A loop built from small, partly polar residues poses an awkward chemical problem: it offers little hydrophobic surface to bury, and any backbone groups that a binder covers need new hydrogen-bond partners to replace water. Such a loop formed the center of this site on a 3D domain-containing protein from Candidatus Liptonbacteria. The binder was a nanobody of 118 residues, numbered sequentially along its chain. All structures and effects described here came from computational prediction, and none was measured.

Target sequence: MPRAGRVSVAERYVTITAYSSTPEETDDTPFITASGTHVREGVVAANFLPLGTAVKIPELYGDRLFVVEDRMHERNSDKLDIWMPTKAEAKQFGRQTARIVVIR

Starting nanobody: QVQLQESGGGLVQAGGSLRLSCAASGTILSERISGWYRQAPGKEREFVATILINGITMYADSVKGRFTISRDNAKNTVYLQMNSLKPEDTAVYYCAVLEFSGNRRAYWGQGTQVTVSS

Predicted starting complex, target first:
């Protein structure tokens, strides 16, 4: 990771889950995120970060960049939810605690 | 109730430009997330561009650098400036405004046809 003259970042450990989009779960907008974008790989949902925030999950995905484009149910104030293409992938991911790095 | 009126669509040659407008009534666009989506025949509707309440914009990869979303709060209107148009941009373009609370809901305009010919 190149860090000379780098942007200051916030790090924290969070519970990470995964989700997918299916027509059965919503009436109108199964593939539209809370920010109005279309779901795709690299999208995460979180309630504790502003929409548009970039994060990394080094222990799980190295330098891969994720962007907070979606929201979770209000009761999930401390979690990060990774969008995945299929329900099977989301179930296989399960629930993990890992460090996230907020890039801005 | 929320009403969205798109305009500005039409036939244009490849490489050309169009500006779409979406005038809103029954809602205040500066207080909601709004955006543009498109649907070509035989395809699912896809995201094009969105503008957040705070003015941050996001774009589909296929249109980045060519399309610009903007909002005029005084006119309660959201725009899509489309430059360097390609035949692949041919679609019905829809404006949408998102209701974001518990149950997600979108209000859609009727759509405006954009046809890009070579």
């Amino acid at each position: 990771m190149p860090r000379a003259g780098r942007v200051s970042v916030a790090e924290r450990y969070v519970t990470i889950t995964a989700y997918s989009s299916t027509p059965e779960e919503t009436d109108d907008t199964p593939f539209i995120t809370a920010s109005g974008t279309h779901v795709r790989e690299g999208v995460v949902a979180a309630n504790f970060l502003p929409l548009g925030t970039a994060v990394k999950i080094p222990e799980l995905y190295g330098d891969r960049l994720f962007v907070v484009e979606d929201r979770m149910h209000e009761r999930n104030s401390d979690k990060l939810d990774i969008w995945m293409p299929t329900k099977a992938e989301a179930k296989q991911f399960g629930r993990q605690t890992a460090r996230i790095v907020v890039i801005r | 109730q929320v009403q969205l009126q798109e305009s500005g669509g039409g036939l244009v040659q490849a490489g050309g430009s169009l500006r779409l407008s979406c005038a809103a009534s029954g809602t205040i666009l500066s207080e909601r997330i709004s955006g543009w989506y498109r649907q070509a025949p035989g395809k699912e509707r896809e995201f094009v561009a969105t503008i957040l309440i705070n003015g941050i914009t996001m774009y589909a990869d296929s249109v980045k650098g060519r399309f610009t979303i903007s909002r005029d709060n005084a006119k309660n209107t959201v725009y899509l400036q489309m430059n360097s148009l390609k035949p692949e941009d041919t679609a019905v373009y829809y404006c949408a405004v998102l209701e974001f609370s518990g149950n997600r809901r979108a209000y859609w305009g009727q759509g405006t046809q954009v046809t890009v010919s070579s």

The target loop ran through Ile32, Thr33, Ala34, Ser35, Gly36, Thr37 and His38. From the nanobody framework, Tyr37 and Trp108 covered target Ile32, and Phe47 lay across the loop's far end. The binder's CDR1 and CDR2 gathered around Ser35, while CDR3 met Ala34 and reached target Asp70 and Arg71. This starting design served as the current lead until another came out ahead of it.

The first design carried L52I in CDR2 and came out far behind in the prediction. Binder Leu52 had rested against target Ser35 and Leu51, but with isoleucine no reliable pose emerged. The two side chains have the same size, so moving the branch next to the backbone may have spoiled the fit in these surroundings.

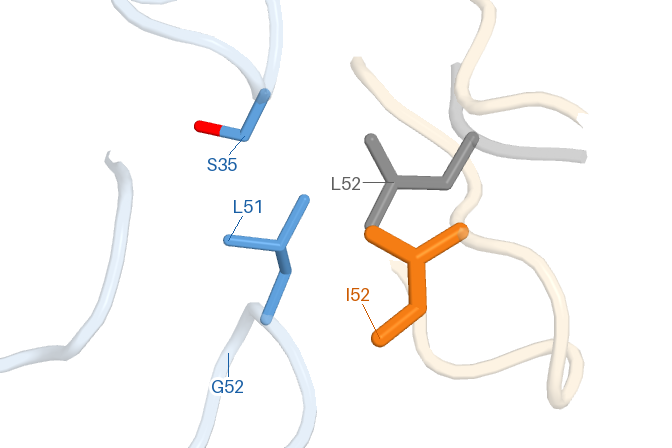
L52I is shown near target Ser35, Leu51 and Gly52, with the old side chain gray, the new one orange and target residues blue. Only one of the repeated predictions is pictured each time, with dashes for its possible hydrogen bonds; only those that persist from model to model count as bonds in the text.

For I33D in CDR1, the predicted effect was strongly negative. Binder Ile33 had touched target Ser35, and the aspartate version could not be placed with confidence. Burying a carboxylate against an uncharged loop would be costly, which is a plausible explanation.

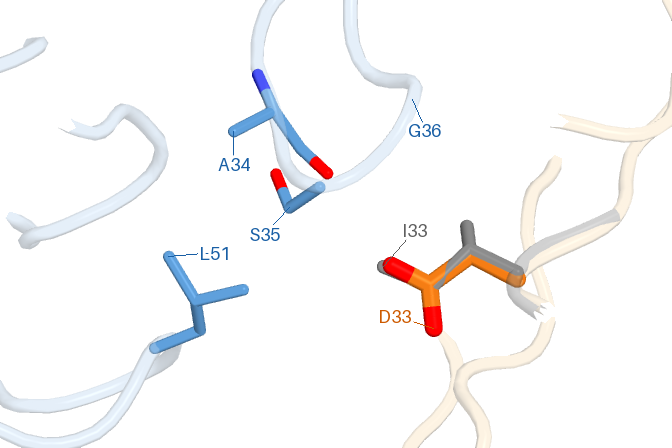
I33D is overlaid on the earlier pose beside target Ala34, Ser35, Gly36 and Leu51.

Combining I33D with the CDR3 replacements L98I and F100Y also left the design far behind, without a dependable pose. In the lead, binder Leu98 lay against target Ile32, and Phe100 against Ala34 and Arg71. Since I33D had been enough to cause such a loss alone, little could be learned about the other replacements.

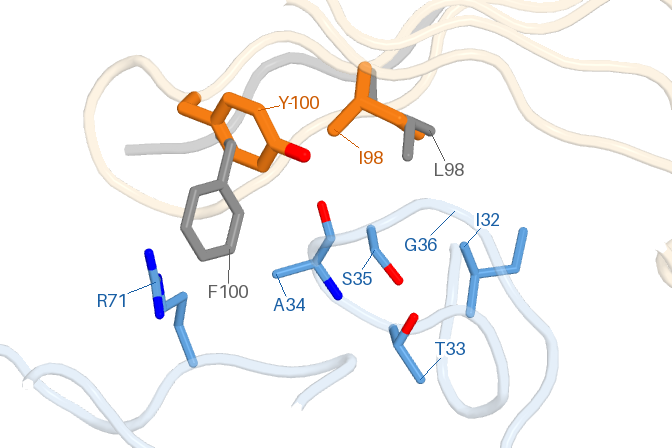
F100Y and L98I are laid onto the earlier pose along target Ile32 through Gly36 and Arg71.

M58Y in CDR2 had a large negative predicted effect. The binder's flexible methionine had fitted against target Ser35, Thr37 and Glu69, whereas tyrosine gave no convincing complex. Its length and terminal hydroxyl may have been difficult to accommodate there.

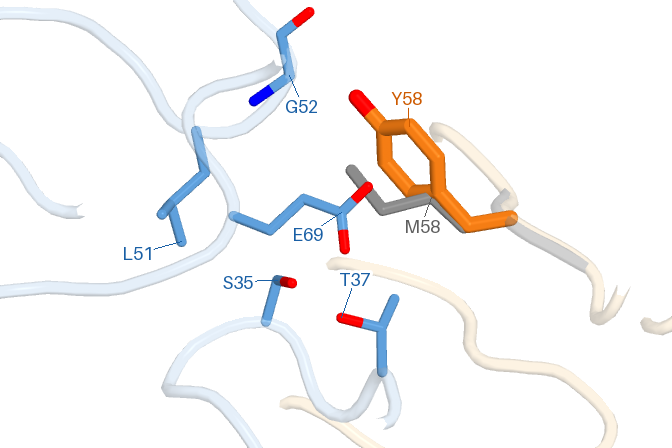
M58Y is superimposed on the earlier pose near target Ser35, Thr37, Leu51, Gly52 and Glu69.

F100W in CDR3 came out ahead in the prediction and became the current lead. Phenylalanine had touched target Ala34 and Arg71. Tryptophan kept Ala34, exchanged Arg71 for Thr29, and formed a hydrogen bond to the Ala34 backbone. An indole offers both a broad face and an NH donor, a combination that probably suited a loop with so much accessible backbone.

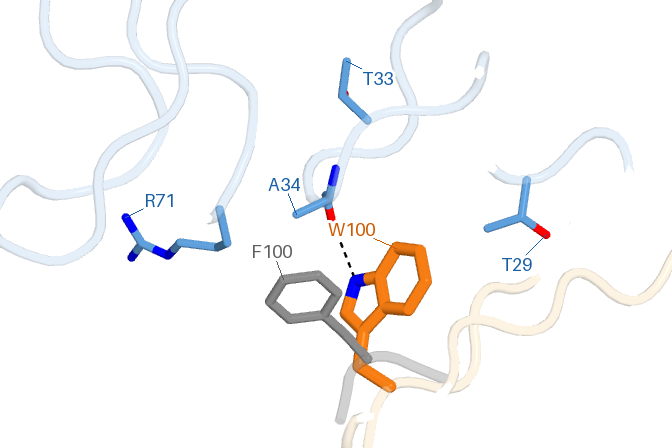
F100W is shown with target Thr29, Thr33, Ala34 and Arg71.

With Trp100 in place, the next design added I33Y, T50L and R104K, and fell far behind. No trustworthy pose remained. In the lead, CDR2 Thr50 hydrogen-bonded to the target's Ser35 backbone, while CDR3 Arg104 paired with Asp70 and bonded to the backbone of Ile32 and Arg71. Leucine cannot make such side-chain bonds, lysine has less capacity for them than arginine, and tyrosine added bulk near Ser35. Any of these could have contributed.

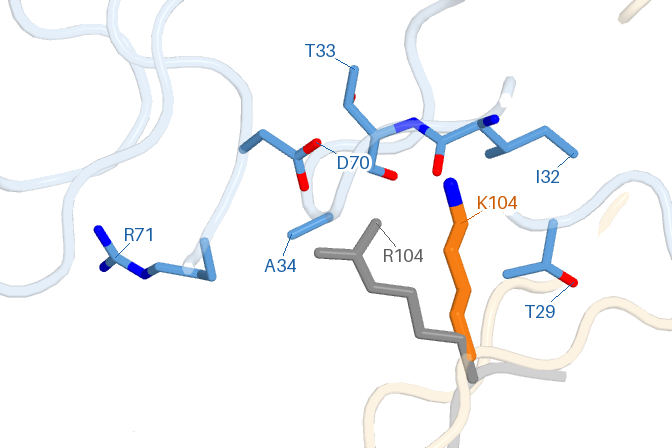
R104K is laid onto the earlier pose among target Thr29, Ile32, Thr33, Ala34, Asp70 and Arg71.

The predicted effect of W100F, N103G and A106F together was strongly negative, and the binder's placement became uncertain. These CDR3 replacements removed the indole that bonded to target Ala34, changed an asparagine with no persistent target contact, and put a ring where alanine had only grazed Thr29. Phe100 had supported a pose in the starting design, so the other changes probably played a part.

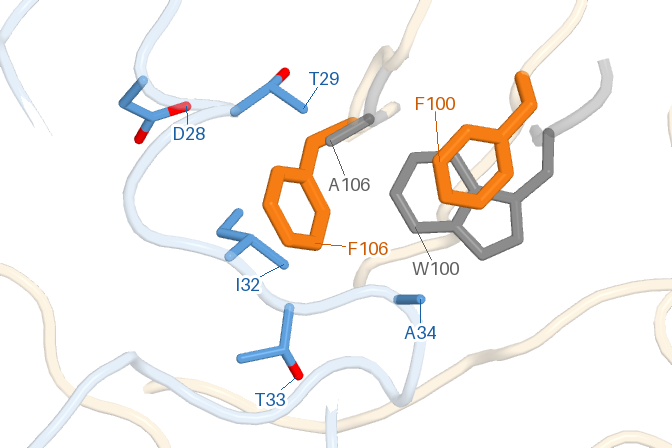
W100F and A106F are overlaid on the earlier pose near target Asp28, Thr29, Ile32, Thr33 and Ala34.

A design with I28T, L98R and W100F likewise came out far behind and lacked a credible pose. Binder Ile28, in CDR1, had made no lasting contact, but Leu98 had covered target Ile32. A charged arginine against that hydrophobic side chain was a reasonable suspect, though its effect could not be separated from the others.

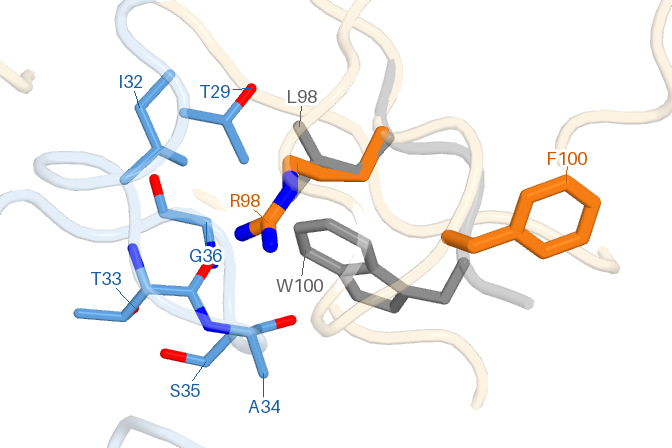
W100F and L98R are superimposed on the earlier pose by target Thr29 and Ile32 through Gly36.

L52I was then tried on the Trp100 lead, with a large negative predicted effect. Here the binder's leucine had touched only target Ser35, yet isoleucine again left the complex unresolved. Tryptophan in CDR3 had not made this replacement tolerable.

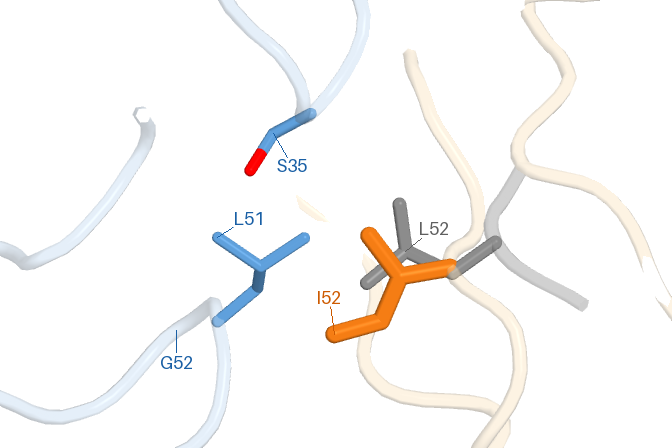
L52I is shown in the Trp100 background next to target Ser35, Leu51 and Gly52.

L98V came out behind in the prediction. Where leucine had packed against target Ile32, the shorter valine only brushed Ile32, Thr33, Ala34 and Gly36. Binder Arg104 also lost its contact with Ala34 and its bond to the Arg71 backbone. Leucine's extra carbon apparently supplied the reach needed to cover Ile32.

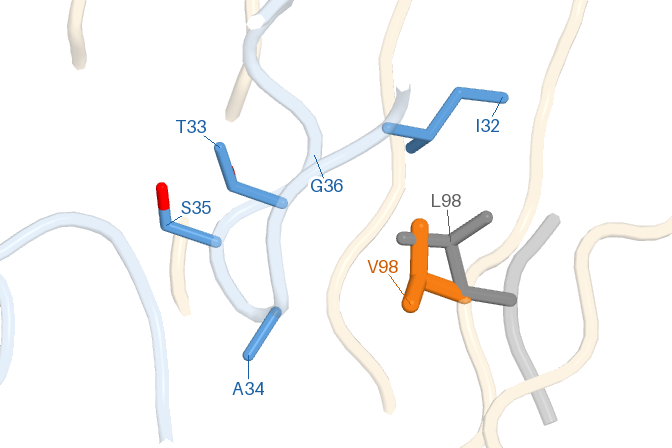
L98V is shown facing target Ile32, Thr33, Ala34, Ser35 and Gly36.

For I33T, T50S and L52I together, the predicted effect was positive, and this design became the current lead. The binder's new Thr33 kept the contact with target Ser35 and added a hydrogen bond to the Ala34 backbone. Ser50 preserved threonine's bond to the Ser35 backbone and its contact with Gly36, while Ile52 lay against Ser35 and Leu51. Elsewhere, binder Trp100 gained contact with target Thr33, and Arg104 lost its Ala34 contact and Arg71 backbone bond.

Isoleucine at 52 was therefore acceptable in this company, despite its poor showing alone. Smaller neighbors at 33 and 50 may have made room for its branch, but no single replacement could be credited with the gain.

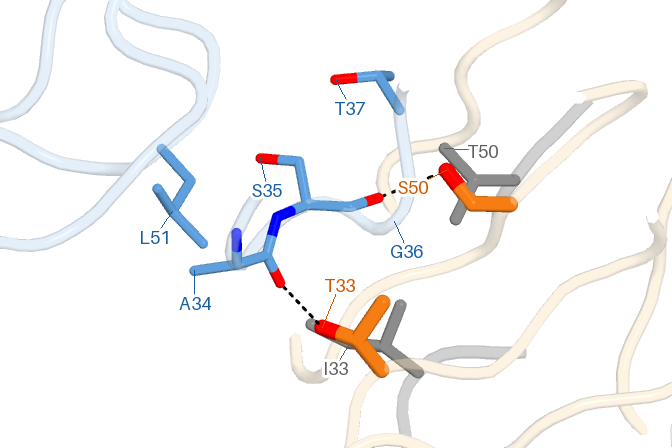
I33T and T50S are shown with target Ala34, Ser35, Gly36, Thr37 and Leu51.

A106V left the prediction essentially unchanged and was not carried forward. The binder's alanine had skimmed target Thr29, whereas valine reached Ile32. Binder Tyr37 gained a bond to the target's Thr37 backbone and Leu98 gained contact with Ala34 and Gly36, but Arg104 lost its bond to the Ile32 backbone. The gains and the loss may have offset each other.

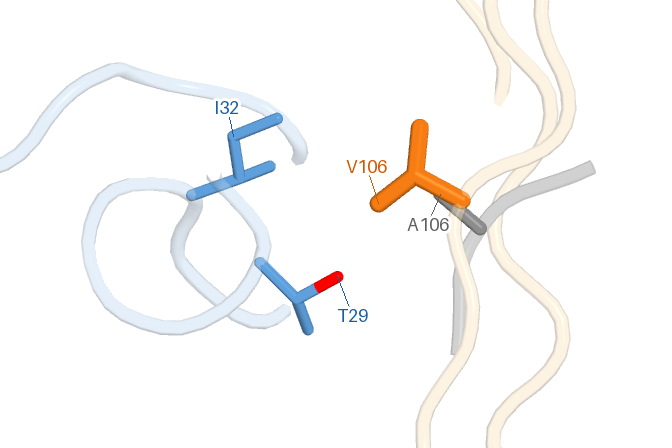
A106V is shown beside target Thr29 and Ile32.

S50A put the design far behind, with no pose that could be trusted. Binder Ser50 had touched target Gly36 and hydrogen-bonded to the Ser35 backbone. Because this replacement removed only the hydroxyl, it was the clearest evidence that the bond, which threonine could also make, helped hold the loop.

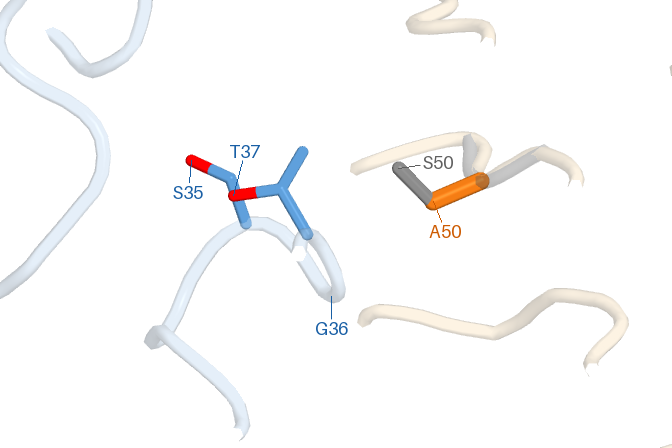
S50A is laid onto the earlier pose against target Ser35, Gly36 and Thr37.

The combination S50D, W100I and R104W had a strongly negative predicted effect and yielded no reliable placement. It exchanged the binder's hydroxyl near target Ser35 for a charge, removed the ring lying on target Thr33 and Ala34, and eliminated the salt bridge to Asp70. With all these lost together, the cause could not be narrowed down.

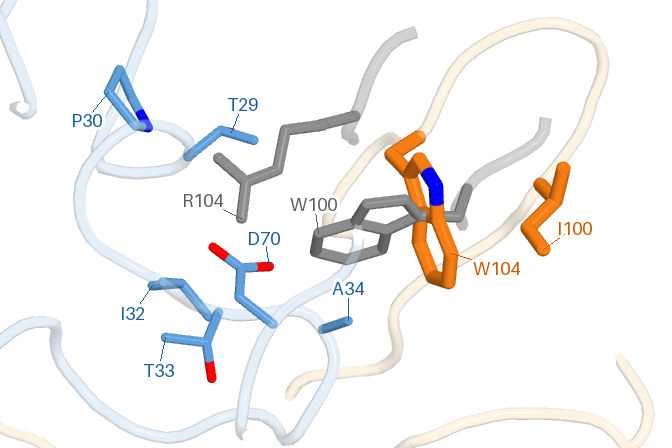
R104W and W100I are overlaid on the earlier pose near target Thr29, Pro30, Ile32, Thr33, Ala34 and Asp70.

With M58F, the design came out ahead in the prediction and took over as the current lead. Phenylalanine retained methionine's contacts with target Ser35 and Thr37 and extended to Gly52, where the absence of a side chain may have let a flat ring approach closely. The contrast with tyrosine suggested that the hydroxyl had been the obstacle, although tyrosine was tested with different binder residues nearby.

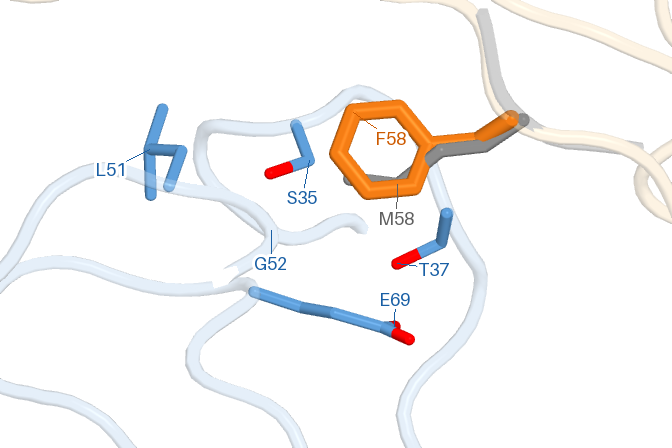
M58F is shown among target Ser35, Thr37, Leu51, Gly52 and Glu69.

W100Y, R104L and A106H together came out far behind. The nanobody adopted a different pose, with Tyr100 against target Asp63, Arg64 and Leu65, Leu104 against Arg64, and His106 making no consistent contact. Tryptophan's packing on target Thr33 and Ala34 was gone, as were arginine's salt bridge to Asp70 and its bonds to the Thr29 and Ile32 backbone. CDR3 had probably helped determine where the binder sat.

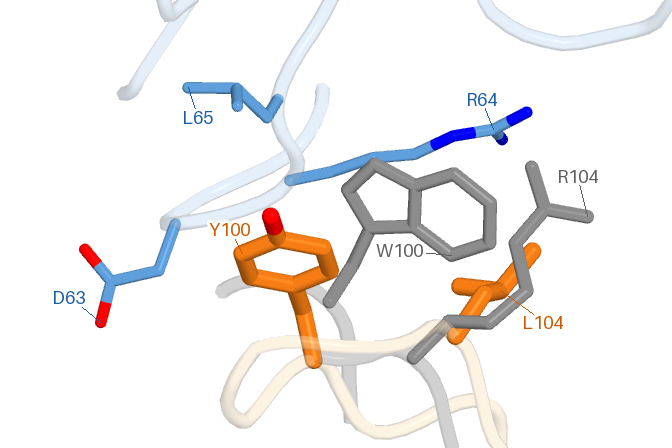
W100Y and R104L are shown by target Asp63, Arg64 and Leu65, with the old binder laid onto the new pose.

For T33I, S50L and I52L, the predicted effect was large and negative, and no well-defined complex was found. The binder lost the hydroxyls that had bonded to the target's Ala34 and Ser35 backbone, and changed the side chain touching Ser35 and Leu51. Ile33 and Leu52 had coexisted in earlier leads, making Leu50 the likeliest cause.

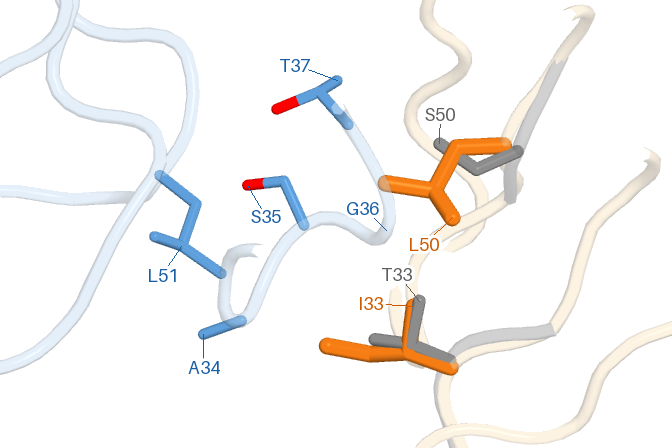
T33I and S50L are superimposed on the earlier pose near target Ala34, Ser35, Gly36, Thr37 and Leu51.

The best design overall carried I33T, T50S, L52I, M58F and F100W. It came out far ahead of the starting nanobody in the prediction, although its modelled interface was only moderately confident.

Final nanobody: QVQLQESGGGLVQAGGSLRLSCAASGTILSERTSGWYRQAPGKEREFVASIIINGITFYADSVKGRFTISRDNAKNTVYLQMNSLKPEDTAVYYCAVLEWSGNRRAYWGQGTQVTVSS

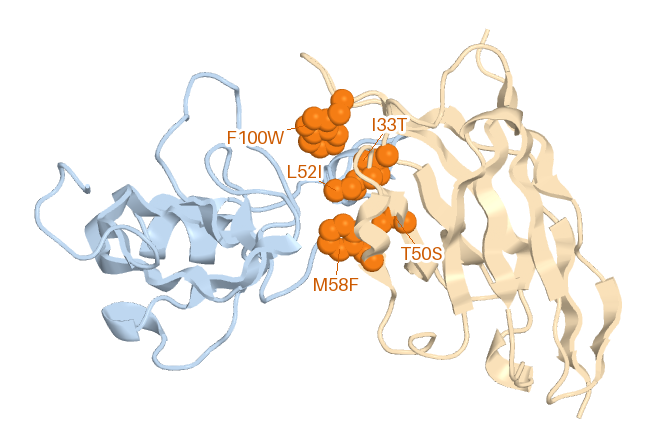
The whole final complex is shown with the target pale blue, the binder pale orange and the side chains that differ from the start as orange spheres.

The predictions favored a binder that met this loop's backbone with small hydrogen-bonding side chains and surrounded them with well-fitted hydrophobic ones. Binder position 50 called for a small hydroxyl-bearing residue at target Ser35, with Ser50, Thr33 and Ile52 favored as a set. Phe58 covered target Ser35, Thr37 and Gly52, Trp100 lay on target Thr33 and Ala34, and Leu98 supplied the length to reach Ile32. Arg104 paired with target Asp70, though it was never replaced alone. The unaltered framework completed the interface, with Tyr37 bonding to the target's Gly36 backbone, Phe47 covering Gly36 and Thr37, Trp108 touching Ile32, and Arg45 pairing with Asp28.

The predictions argued against removing the hydroxyl at binder position 50, putting aspartate at 33, shortening Leu98, and, in the starting background, using tyrosine at 58. They also disfavored Ile52 without its smaller neighbors: around target Ser35, the side chains had to be chosen together.